# Substitutions in a nanobody modelled against a helix-turn-helix DNA binding domain protein

The starting design was a 125-residue nanobody (VHH) that sat with all three complementarity-determining regions (CDRs) against its target, a helix-turn-helix DNA binding domain protein. All structures and binding outcomes were computed, with no experimental measurements behind them.

Target: MSTPAQYRKKPVVVEALQWTGDNAEDLAEWATMPCHGAIPGSELICFMSMDDDEIFDTVESMRYDEFRAVGATAALWVNANQSWLPIKDGEWVVKDRLGFYPVEDGVFAETYEPVP

Starting design: QVQLQESGGGLVQAGGSLRLSCAASGRTDSIYKMGWFRQAPGKEREFVAAISWRSGRTKYVDSVKGRFTISRDNSKNTVYLEMNSLKPEDTAVYYCGAIDNSMIRGFPEEAVNYWGQGTQVTVSS

Predicted complex (target, then binder):
């Protein structure tokens, strides 16, 4: 029988940037991944505003409606999920060794602190 | 794997029209964008037009706006470039390209995954 035990997470310093609704250029520039395999020389974008004229090609039309229904204002490629996920104004984009992931603002305030 | 085959090139007088076709075969369900580049002798290959496979949104280089129209027929897995009011400066080999990755913004040459062999368009004065 397996039972839970207690552990403490090791501290990790990460980069993060808050999606404000107005800083799409900063996020799009920062949130990229190197291209691997047979596609040479390009960085893969990981962030796109829902107002971007390419959004339908990025998240596909069916997913676009789903994103709008939950109030998304941007989309984030989460490499661990191999998919685009919706994000709202105020959510944080956090970078770790596997790529980017979103964190709700209240959760971010409880679990992250600035590094001096 | 995707294979692309261009057709419809040829010789035409200035002011004339041509329609290029690019037929895609193989794993065409992986395509996100298709488009056209052209290369004149002694020049670098330049972007002409692109169409988003699923949304139908189009983009054009400024020098062809109002004269060229890109379109698609998904039932035939084919993209067309309708070229009107042709000028001698449009003379080039026209290459069809396809991008199969949703994380690529725009239609940059270096991100094109599949290329056709090209079709010559020659516009005489």
């Amino acid at each position: 029988m397996s039972t839970p035990a207690q552990y403490r997470k090791k501290p990790v310093v990460v980069e993060a940037l808050q999606w404000t609704g107005d800083n799409a250029e900063d996020l799009a520039e920062w949130a990229t991944m190197p291209c691997h395999g047979a596609i040479p020389g390009s960085e893969l974008i990981c962030f796109m505003s829902m107002d971007d004229d390419e959004i339908f090609d990025t998240v596909e039309s069916m997913r676009y409606d789903e994103f709008r229904a939950v109030g998304a204002t941007a989309a984030l490629w989460v490499n661990a999920n191999q998919s685009w996920l919706p994000i709202k104004d105020g959510e944080w984009v956090v970078k770790d060794r596997l790529g980017f992931y979103p964190v709700e603002d209240g959760v971010f305030a409880e679990t992250y602190e600035p590094v001096p | 794997q995707v294979q692309l085959q261009e057709s419809g090139g040829g010789l035409v007088q200035a002011g004339g029209s041509l329609r290029l076709s690019c037929a895609a075969s193989g794993r065409t369900d992986s395509i996100y964008k298709m488009g056209w580049f052209r290369q004149a002798p002694g020049k670098e290959r330049e972007f002409v037009a692109a169409i988003s496979w699923r949304s139908g949104r189009t983009k054009y280089v400024d020098s062809v706006k109002g004269r060229f129209t890109i379109s698609r027929d998904n039932s035939k897995n084919t993209v067309y470039l309708e070229m009107n009011s042709l000028k001698p400066e449009d003379t080039a080999v026209y290459y069809c390209g396809a991008i199969d990755n949703s994380m690529i913004r725009g239609f940059p040459e270096e991100a094109v995954n599949y290329w056709g062999q090209g079709t010559q368009v020659t516009v005489s004065s």

Residues were numbered sequentially along each chain rather than by an antibody scheme. The binder met an acidic stretch of the target with basic side chains: Lys33 and Lys59 formed salt bridges with target Glu54, Arg54 with target Glu60, and Arg105 with target Asp52. Binder Ser52 and Ser55 hydrogen-bonded to target Asp57, while CDR3 reached a more hydrophobic patch around target Leu44, Trp77 and Trp84.

Each variant was made from, and compared with, the baseline, meaning the best design at that point. All substitutions were in the binder.

## 1. Ile104→Asn

Ile104 in CDR3 only grazed target Leu44 and Glu54. With asparagine, predicted binding was weaker, and the baseline was kept. The variant could not be placed reliably on the target. A polar amide may have been a poor neighbour for the target's leucine, light as the original contact was.

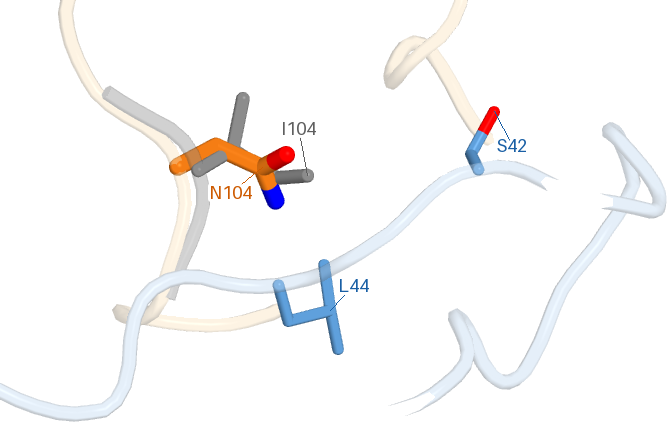
Ile104→Asn, with the old side chain in gray, the new one in orange, and target Ser42 and Leu44 in blue. In every panel, a dashed line is a polar contact in that particular model; the text follows the consensus of the predictions, so the two can differ.

## 2. Tyr32→His + Ser52→Gly + Glu110→Pro + Ala111→Pro

Tyr32 in CDR1 brushed target Asp57 and Glu60, and Ser52 in CDR2 hydrogen-bonded to that aspartate. In CDR3, Glu110 lightly touched target Pro40 and Ser42, as Ala111 did target Ile39. By the model, this variant was less likely to bind, and it was dropped. No dependable binding mode emerged. Consecutive prolines might have distorted CDR3, but the four effects could not be separated.

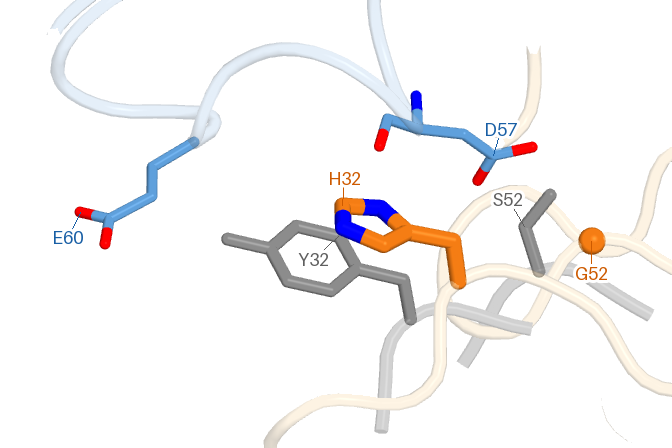
Tyr32→His and Ser52→Gly beside target Asp57 and Glu60.

## 3. Ser102→Arg

Ser102 in CDR3 rested against target Thr58 and hydrogen-bonded to target Trp84. Predicted affinity decreased, so serine stayed. The binder's placement became uncertain, suggesting that a long, charged side chain did not fit here despite the acidic surface nearby.

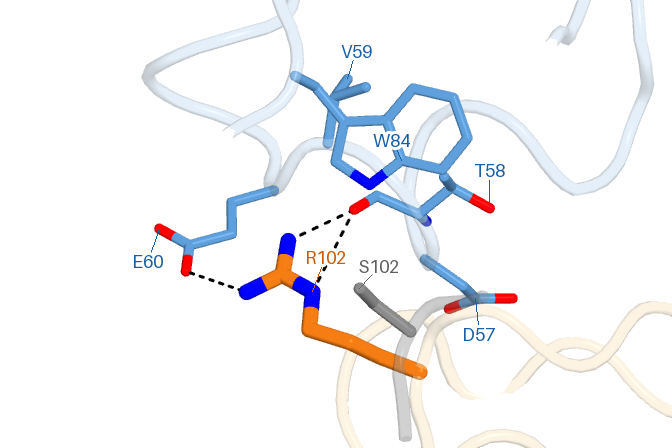
Ser102→Arg with target Asp57, Thr58, Glu60 and Trp84.

## 4. Tyr32→Arg

Tyr32 made only marginal contact with target Asp57 and Glu60. Arginine strengthened predicted binding, and this variant became the baseline. Arg32 hydrogen-bonded to the backbone of target Asp57 and Thr58 and formed a salt bridge with target Glu60, while binder Arg54 lost its own bridge to that residue. Because one salt bridge replaced another, the backbone bonds were a plausible source of the gain.

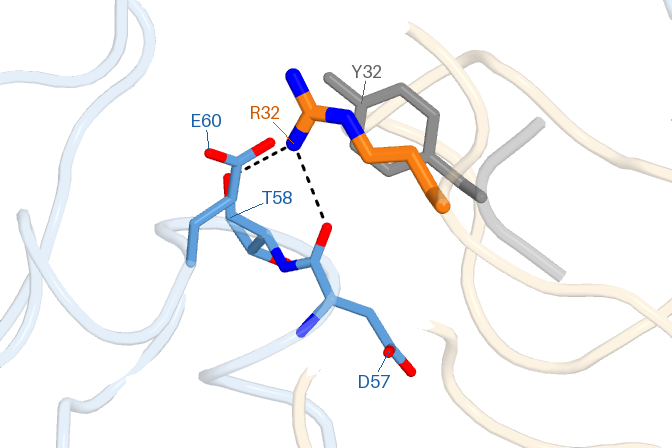
Tyr32→Arg with target Asp57, Thr58 and Glu60.

## 5. Ser102→Asp

The serine that contacted target Thr58 and Trp84 was exchanged for aspartate. The modelled interface deteriorated, and the substitution was discarded. Asp102 still lay against target Thr58 but lacked the bond to Trp84, and binder Arg32 lost both bonds to the target backbone. Contacts gained by binder Arg54 and Ser55 did not compensate. An added negative charge was probably unwelcome beside the target's acidic stretch.

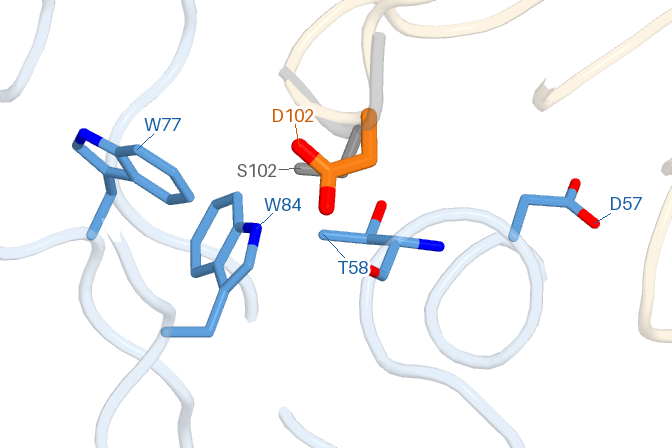
Ser102→Asp with target Asp57, Thr58, Trp77 and Trp84.

## 6. Ala111→Leu

In the baseline, Ala111 sat against target Ile39. Predicted affinity increased with leucine, which was carried forward. Leu111 contacted target Cys35 instead, and binder Arg32 lost its bond to the backbone of target Thr58. The larger aliphatic side chain probably buried more nonpolar surface against this target loop.

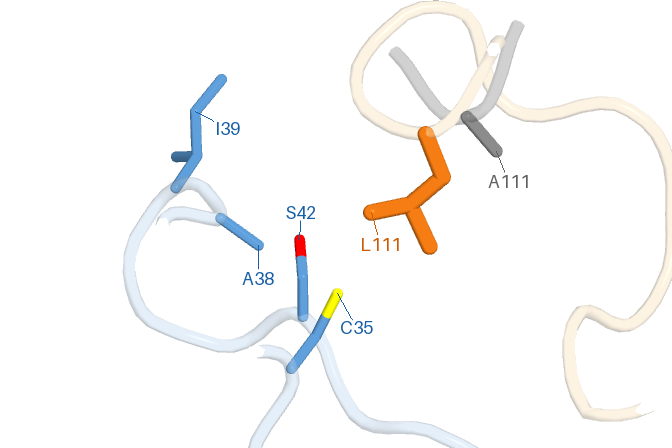
Ala111→Leu near target Cys35, Ala38, Ile39 and Ser42.

## 7. Ser52→Ile

This substitution removed the serine that hydrogen-bonded to target Asp57. Predicted binding was weaker, leaving the baseline unchanged. Ile52 pressed against target Glu54 and Asp57 without that bond, and binder Arg105 lost its packing against target Glu54. A rigid, β-branched hydrophobic residue may have sat awkwardly between the two carboxylates.

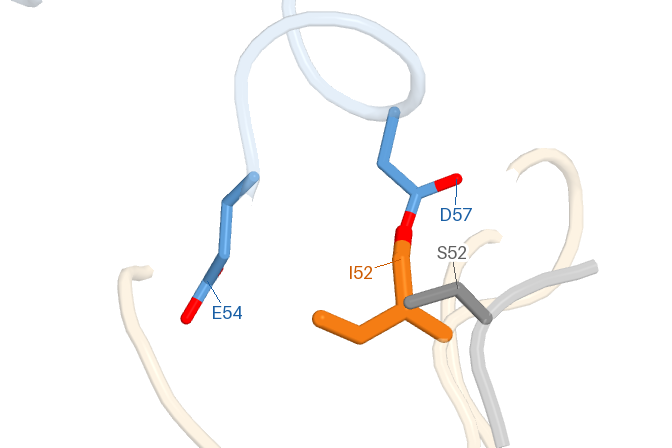
Ser52→Ile beside target Glu54 and Asp57.

## 8. Ser52→Ala + Arg54→Gln

In CDR2, Ser52 bonded to target Asp57, whereas Arg54 by now only skimmed target Glu60. The modelled interface improved, and both substitutions entered the baseline. Ala52 lightly touched target Asp57, and Gln54 grazed target Phe56, Glu60 and Ser61.

Elsewhere, binder Arg32 regained its bond to the backbone of target Thr58, Ser55 bonded to target Asp57, and Ile104 settled against target Leu44, although Lys33 and Met103 each lost some packing. The benefit therefore seemed indirect and could not be assigned to either substitution.

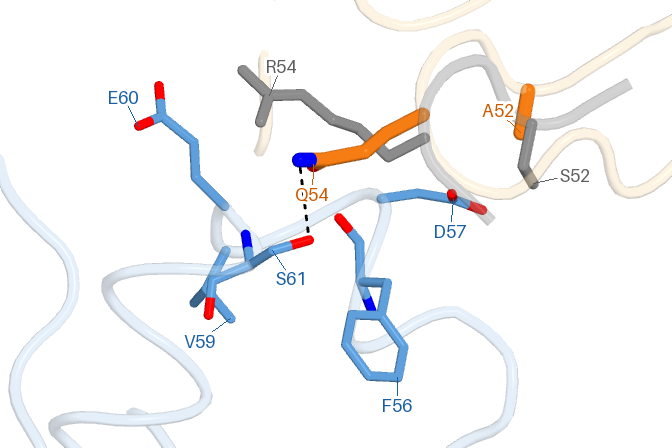
Ser52→Ala and Arg54→Gln with target Phe56, Asp57, Glu60 and Ser61.

## 9. Asn101→Val

Asn101 in CDR3 scarcely reached target Leu44. Valine lowered predicted affinity and was not retained. It had no consistent target contact of its own. Binder Met103 gained packing against target Ile45 while Arg105 lost it, and binder Arg32 and Ser102 lost contacts with target Thr58. Asparagine may have mattered mainly by shaping the loop.

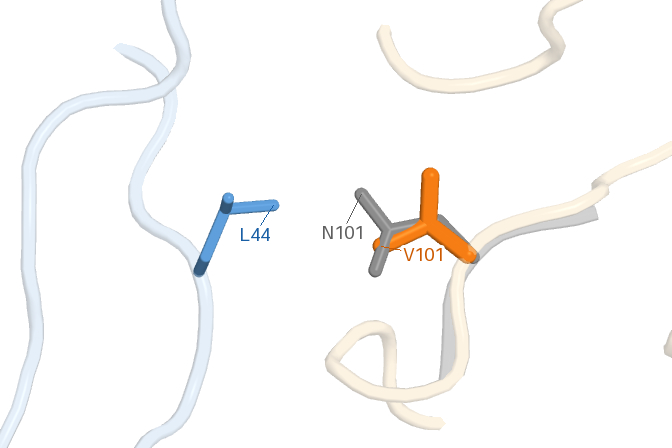
Asn101→Val near target Leu44.

## 10. Arg105→Asn

Arg105 in CDR3 formed salt bridges with target Asp52 and Glu54 and lay along target Ile45. Predicted binding was far weaker with asparagine, so arginine remained. The model found no reliable complex. A short, neutral amide presumably lacked both the reach and the charge to engage the two carboxylates.

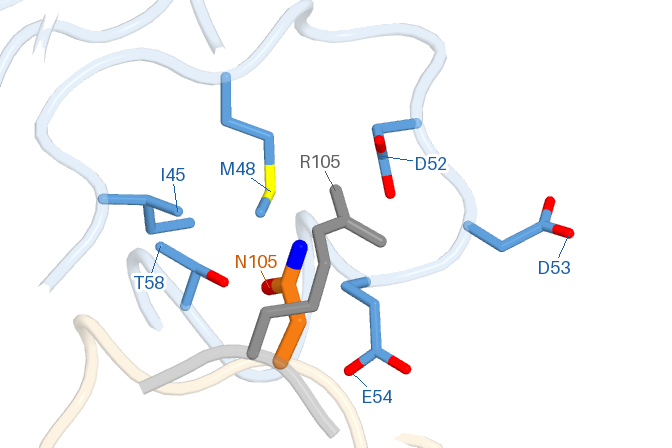
Arg105→Asn with target Ile45, Met48, Asp52, Asp53 and Glu54.

## 11. Met103→Tyr

Met103 in CDR3 nestled against target Leu44 and Trp77, and its backbone hydrogen-bonded to that of target Ile45. Predicted affinity decreased sharply, and the variant was rejected. Its position on the target was poorly defined. A rigid aromatic ring probably could not follow flexible methionine into this patch without disturbing the backbone pairing.

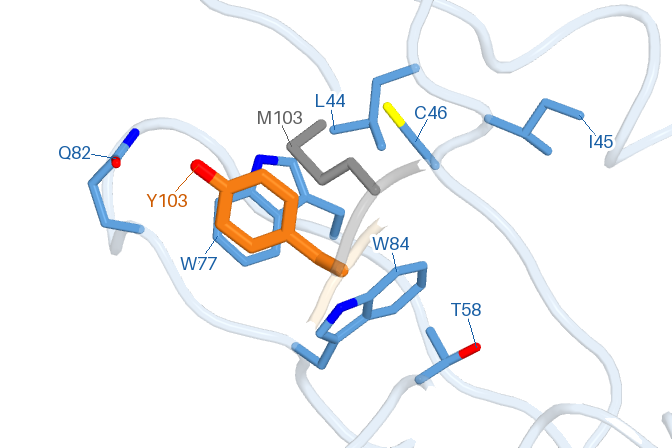
Met103→Tyr with target Leu44, Ile45, Trp77 and Trp84.

## 12. Arg32→Asn + Lys33→Asn + Asn101→Ala + Leu111→Met

In CDR1, Arg32 bonded to the backbone of target Asp57 and Thr58, and Lys33 paired with target Glu54. In CDR3, Asn101 brushed target Leu44 and Leu111 contacted target Cys35. The model rated the variant much less likely to bind, and the baseline stood. No trustworthy arrangement was obtained. Removing two positive charges facing an acidic surface was a likely cause, although neither change was tested alone.

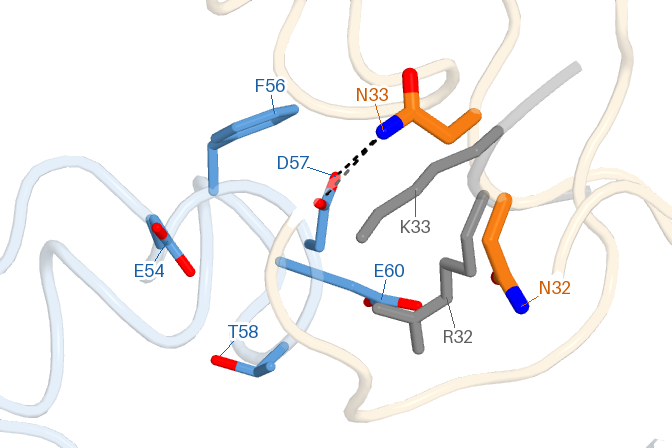
Arg32→Asn and Lys33→Asn with target Glu54, Asp57, Thr58 and Glu60.

## 13. Arg32→Trp + Gln54→Phe + Ser102→Asn + Ile104→Val

Arg32 held the backbone of target Asp57 and Thr58, and Gln54 grazed target Phe56, Glu60 and Ser61. Ser102 engaged target Thr58 and Trp84, while Ile104 leaned on target Leu44. Predicted binding was stronger, and all four substitutions were adopted.

Trp32 lay across target Asp57, Thr58 and Glu60. Asn102 packed against target Thr58 and bonded to its backbone, while its own backbone bonded to target Trp84. Phe54 and Val104 made only glancing contacts. Binder Lys33, Ser55 and Met103 gained packing against target Asp57, Phe56 and Met33, respectively, whereas Arg105 lost it against target Ile45. The broad indole ring and the new amide may both have helped, but no single contribution was isolated.

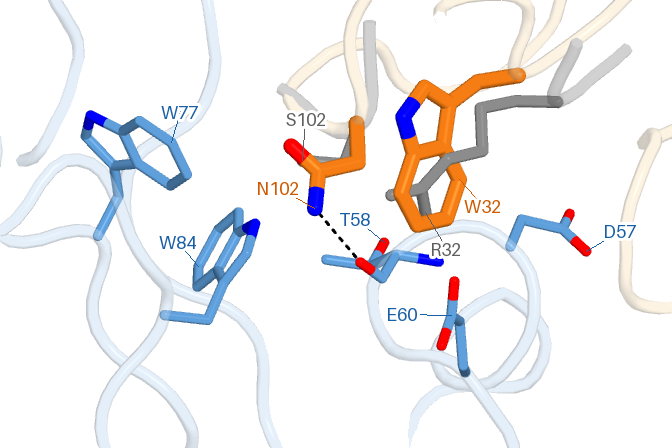
Arg32→Trp and Ser102→Asn with target Asp57, Thr58, Glu60, Trp77 and Trp84.

## 14. Leu111→Tyr

Leu111 now rested against target Cys35 and Ser42. With tyrosine the modelled interface deteriorated, so leucine was kept. Tyr111 contacted target Ser42, Glu43 and Leu44 and bonded to the Glu43 backbone, but no longer packed against Cys35. The added contacts did not explain the decline, although the lost nonpolar contact may have been worth more.

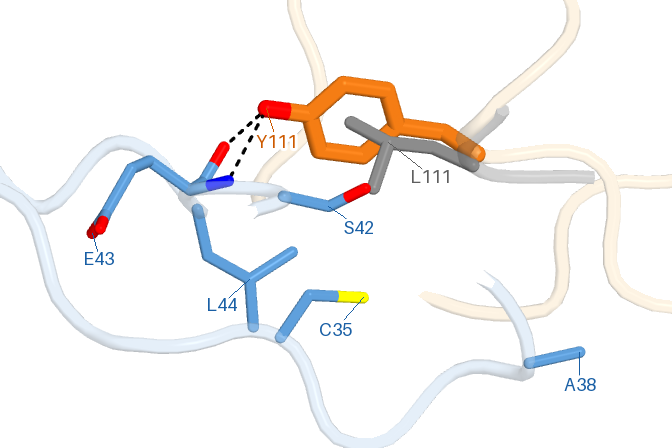
Leu111→Tyr near target Cys35, Ser42, Glu43 and Leu44.

## 15. Val104→Leu

Val104 was in faint contact with target Leu44, Ile45 and Glu54. Predicted affinity decreased, and valine stayed. Leu104 packed against target Leu44, and binder Arg105 regained target Ile45. However, binder Lys33 switched its salt bridge from target Glu54 to Asp57, and binder Ala52 and Ser55 lost contacts with that aspartate. Closer local packing apparently came at the expense of the neighbouring polar network.

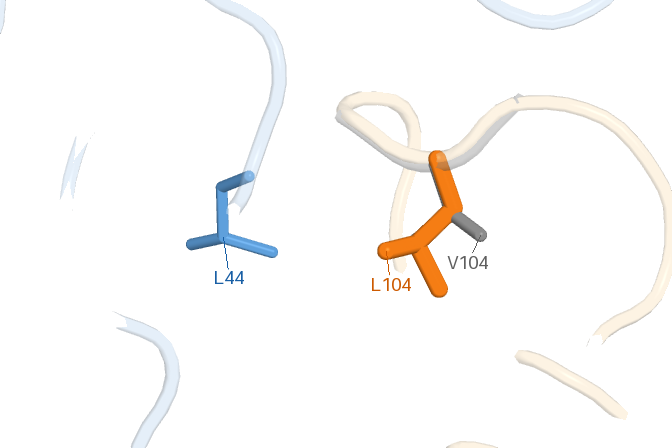
Val104→Leu beside target Leu44.

## 16. Asn102→Leu

Asn102 linked target Thr58 and Trp84 through hydrogen bonds. Leucine made predicted binding far weaker and was discarded. Leu102 contacted target Trp77 and kept none of the former interactions. Since the two side chains are broadly similar in size, the loss of polarity was the likelier cause.

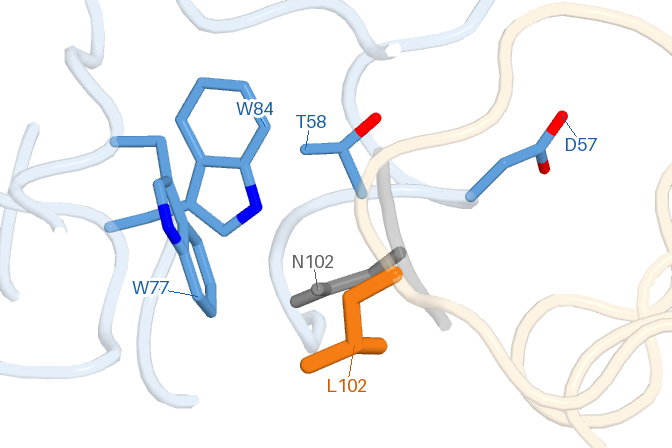
Asn102→Leu with target Asp57, Thr58, Trp77 and Trp84.

## 17. Ala52→Leu

Ala52 sat against target Asp57. Predicted affinity was essentially unchanged, and alanine was retained. Leu52 contacted target Glu54 and Asp57. The backbones of binder Phe54 and Ser55 gained bonds to target Asp57, and Lys59 paired with target Asp53, while Lys33 lost its packing against target Asp57. The position evidently tolerated bulk, so the earlier isoleucine result may have reflected β-branching or the different baseline.

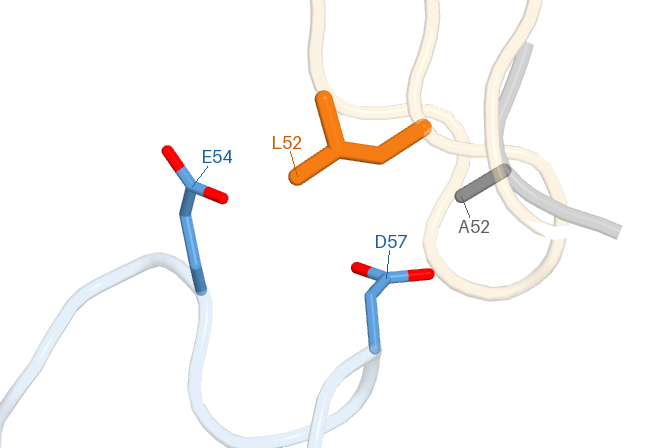
Ala52→Leu beside target Glu54 and Asp57.

## The final design and the target's preferences

Variant 13 was the best design overall. It differed from the start by Tyr32→Trp + Ser52→Ala + Arg54→Phe + Ser102→Asn + Ile104→Val + Ala111→Leu. Its predicted binding was far stronger than that of the starting design, and its interface was modelled with moderate confidence.

Final design: QVQLQESGGGLVQAGGSLRLSCAASGRTDSIWKMGWFRQAPGKEREFVAAIAWFSGRTKYVDSVKGRFTISRDNSKNTVYLEMNSLKPEDTAVYYCGAIDNNMVRGFPEELVNYWGQGTQVTVSS

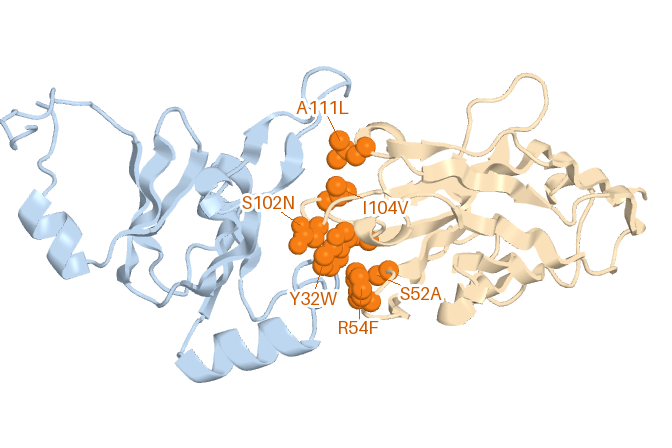
The final complex, with the target in pale blue, the binder in pale orange, and side chains that differ from the start as orange spheres.

The predictions favored positive charge opposite the target's acidic stretch from Asp52 to Asp57, supplied by binder Lys33, Arg57, Lys59 and Arg105. Of these, only Arg105 was replaced alone, at a large predicted cost. Beside this network, they favored flexible, hydrophobic Met103 against target Met33, Leu44 and Trp77, with its backbone paired to target Ile45. Binder position 102 suited a small, neutral, polar residue able to bond to target Thr58 and Trp84.

Around this core, the model preferred a residue at binder position 32 that engaged target Asp57, Thr58 and Glu60: arginine or, alongside other substitutions, tryptophan. It also favored leucine at 111 against target Cys35 and a β-branched hydrophobic residue at 104, while accepting alanine or leucine at 52.

The predictions argued against arginine, aspartate or leucine at binder position 102, tyrosine at 103 or 111, asparagine or leucine at 104, isoleucine at 52 and valine at 101. Extra contacts were no guarantee of stronger predicted binding, particularly when existing hydrogen bonds or salt bridges were displaced.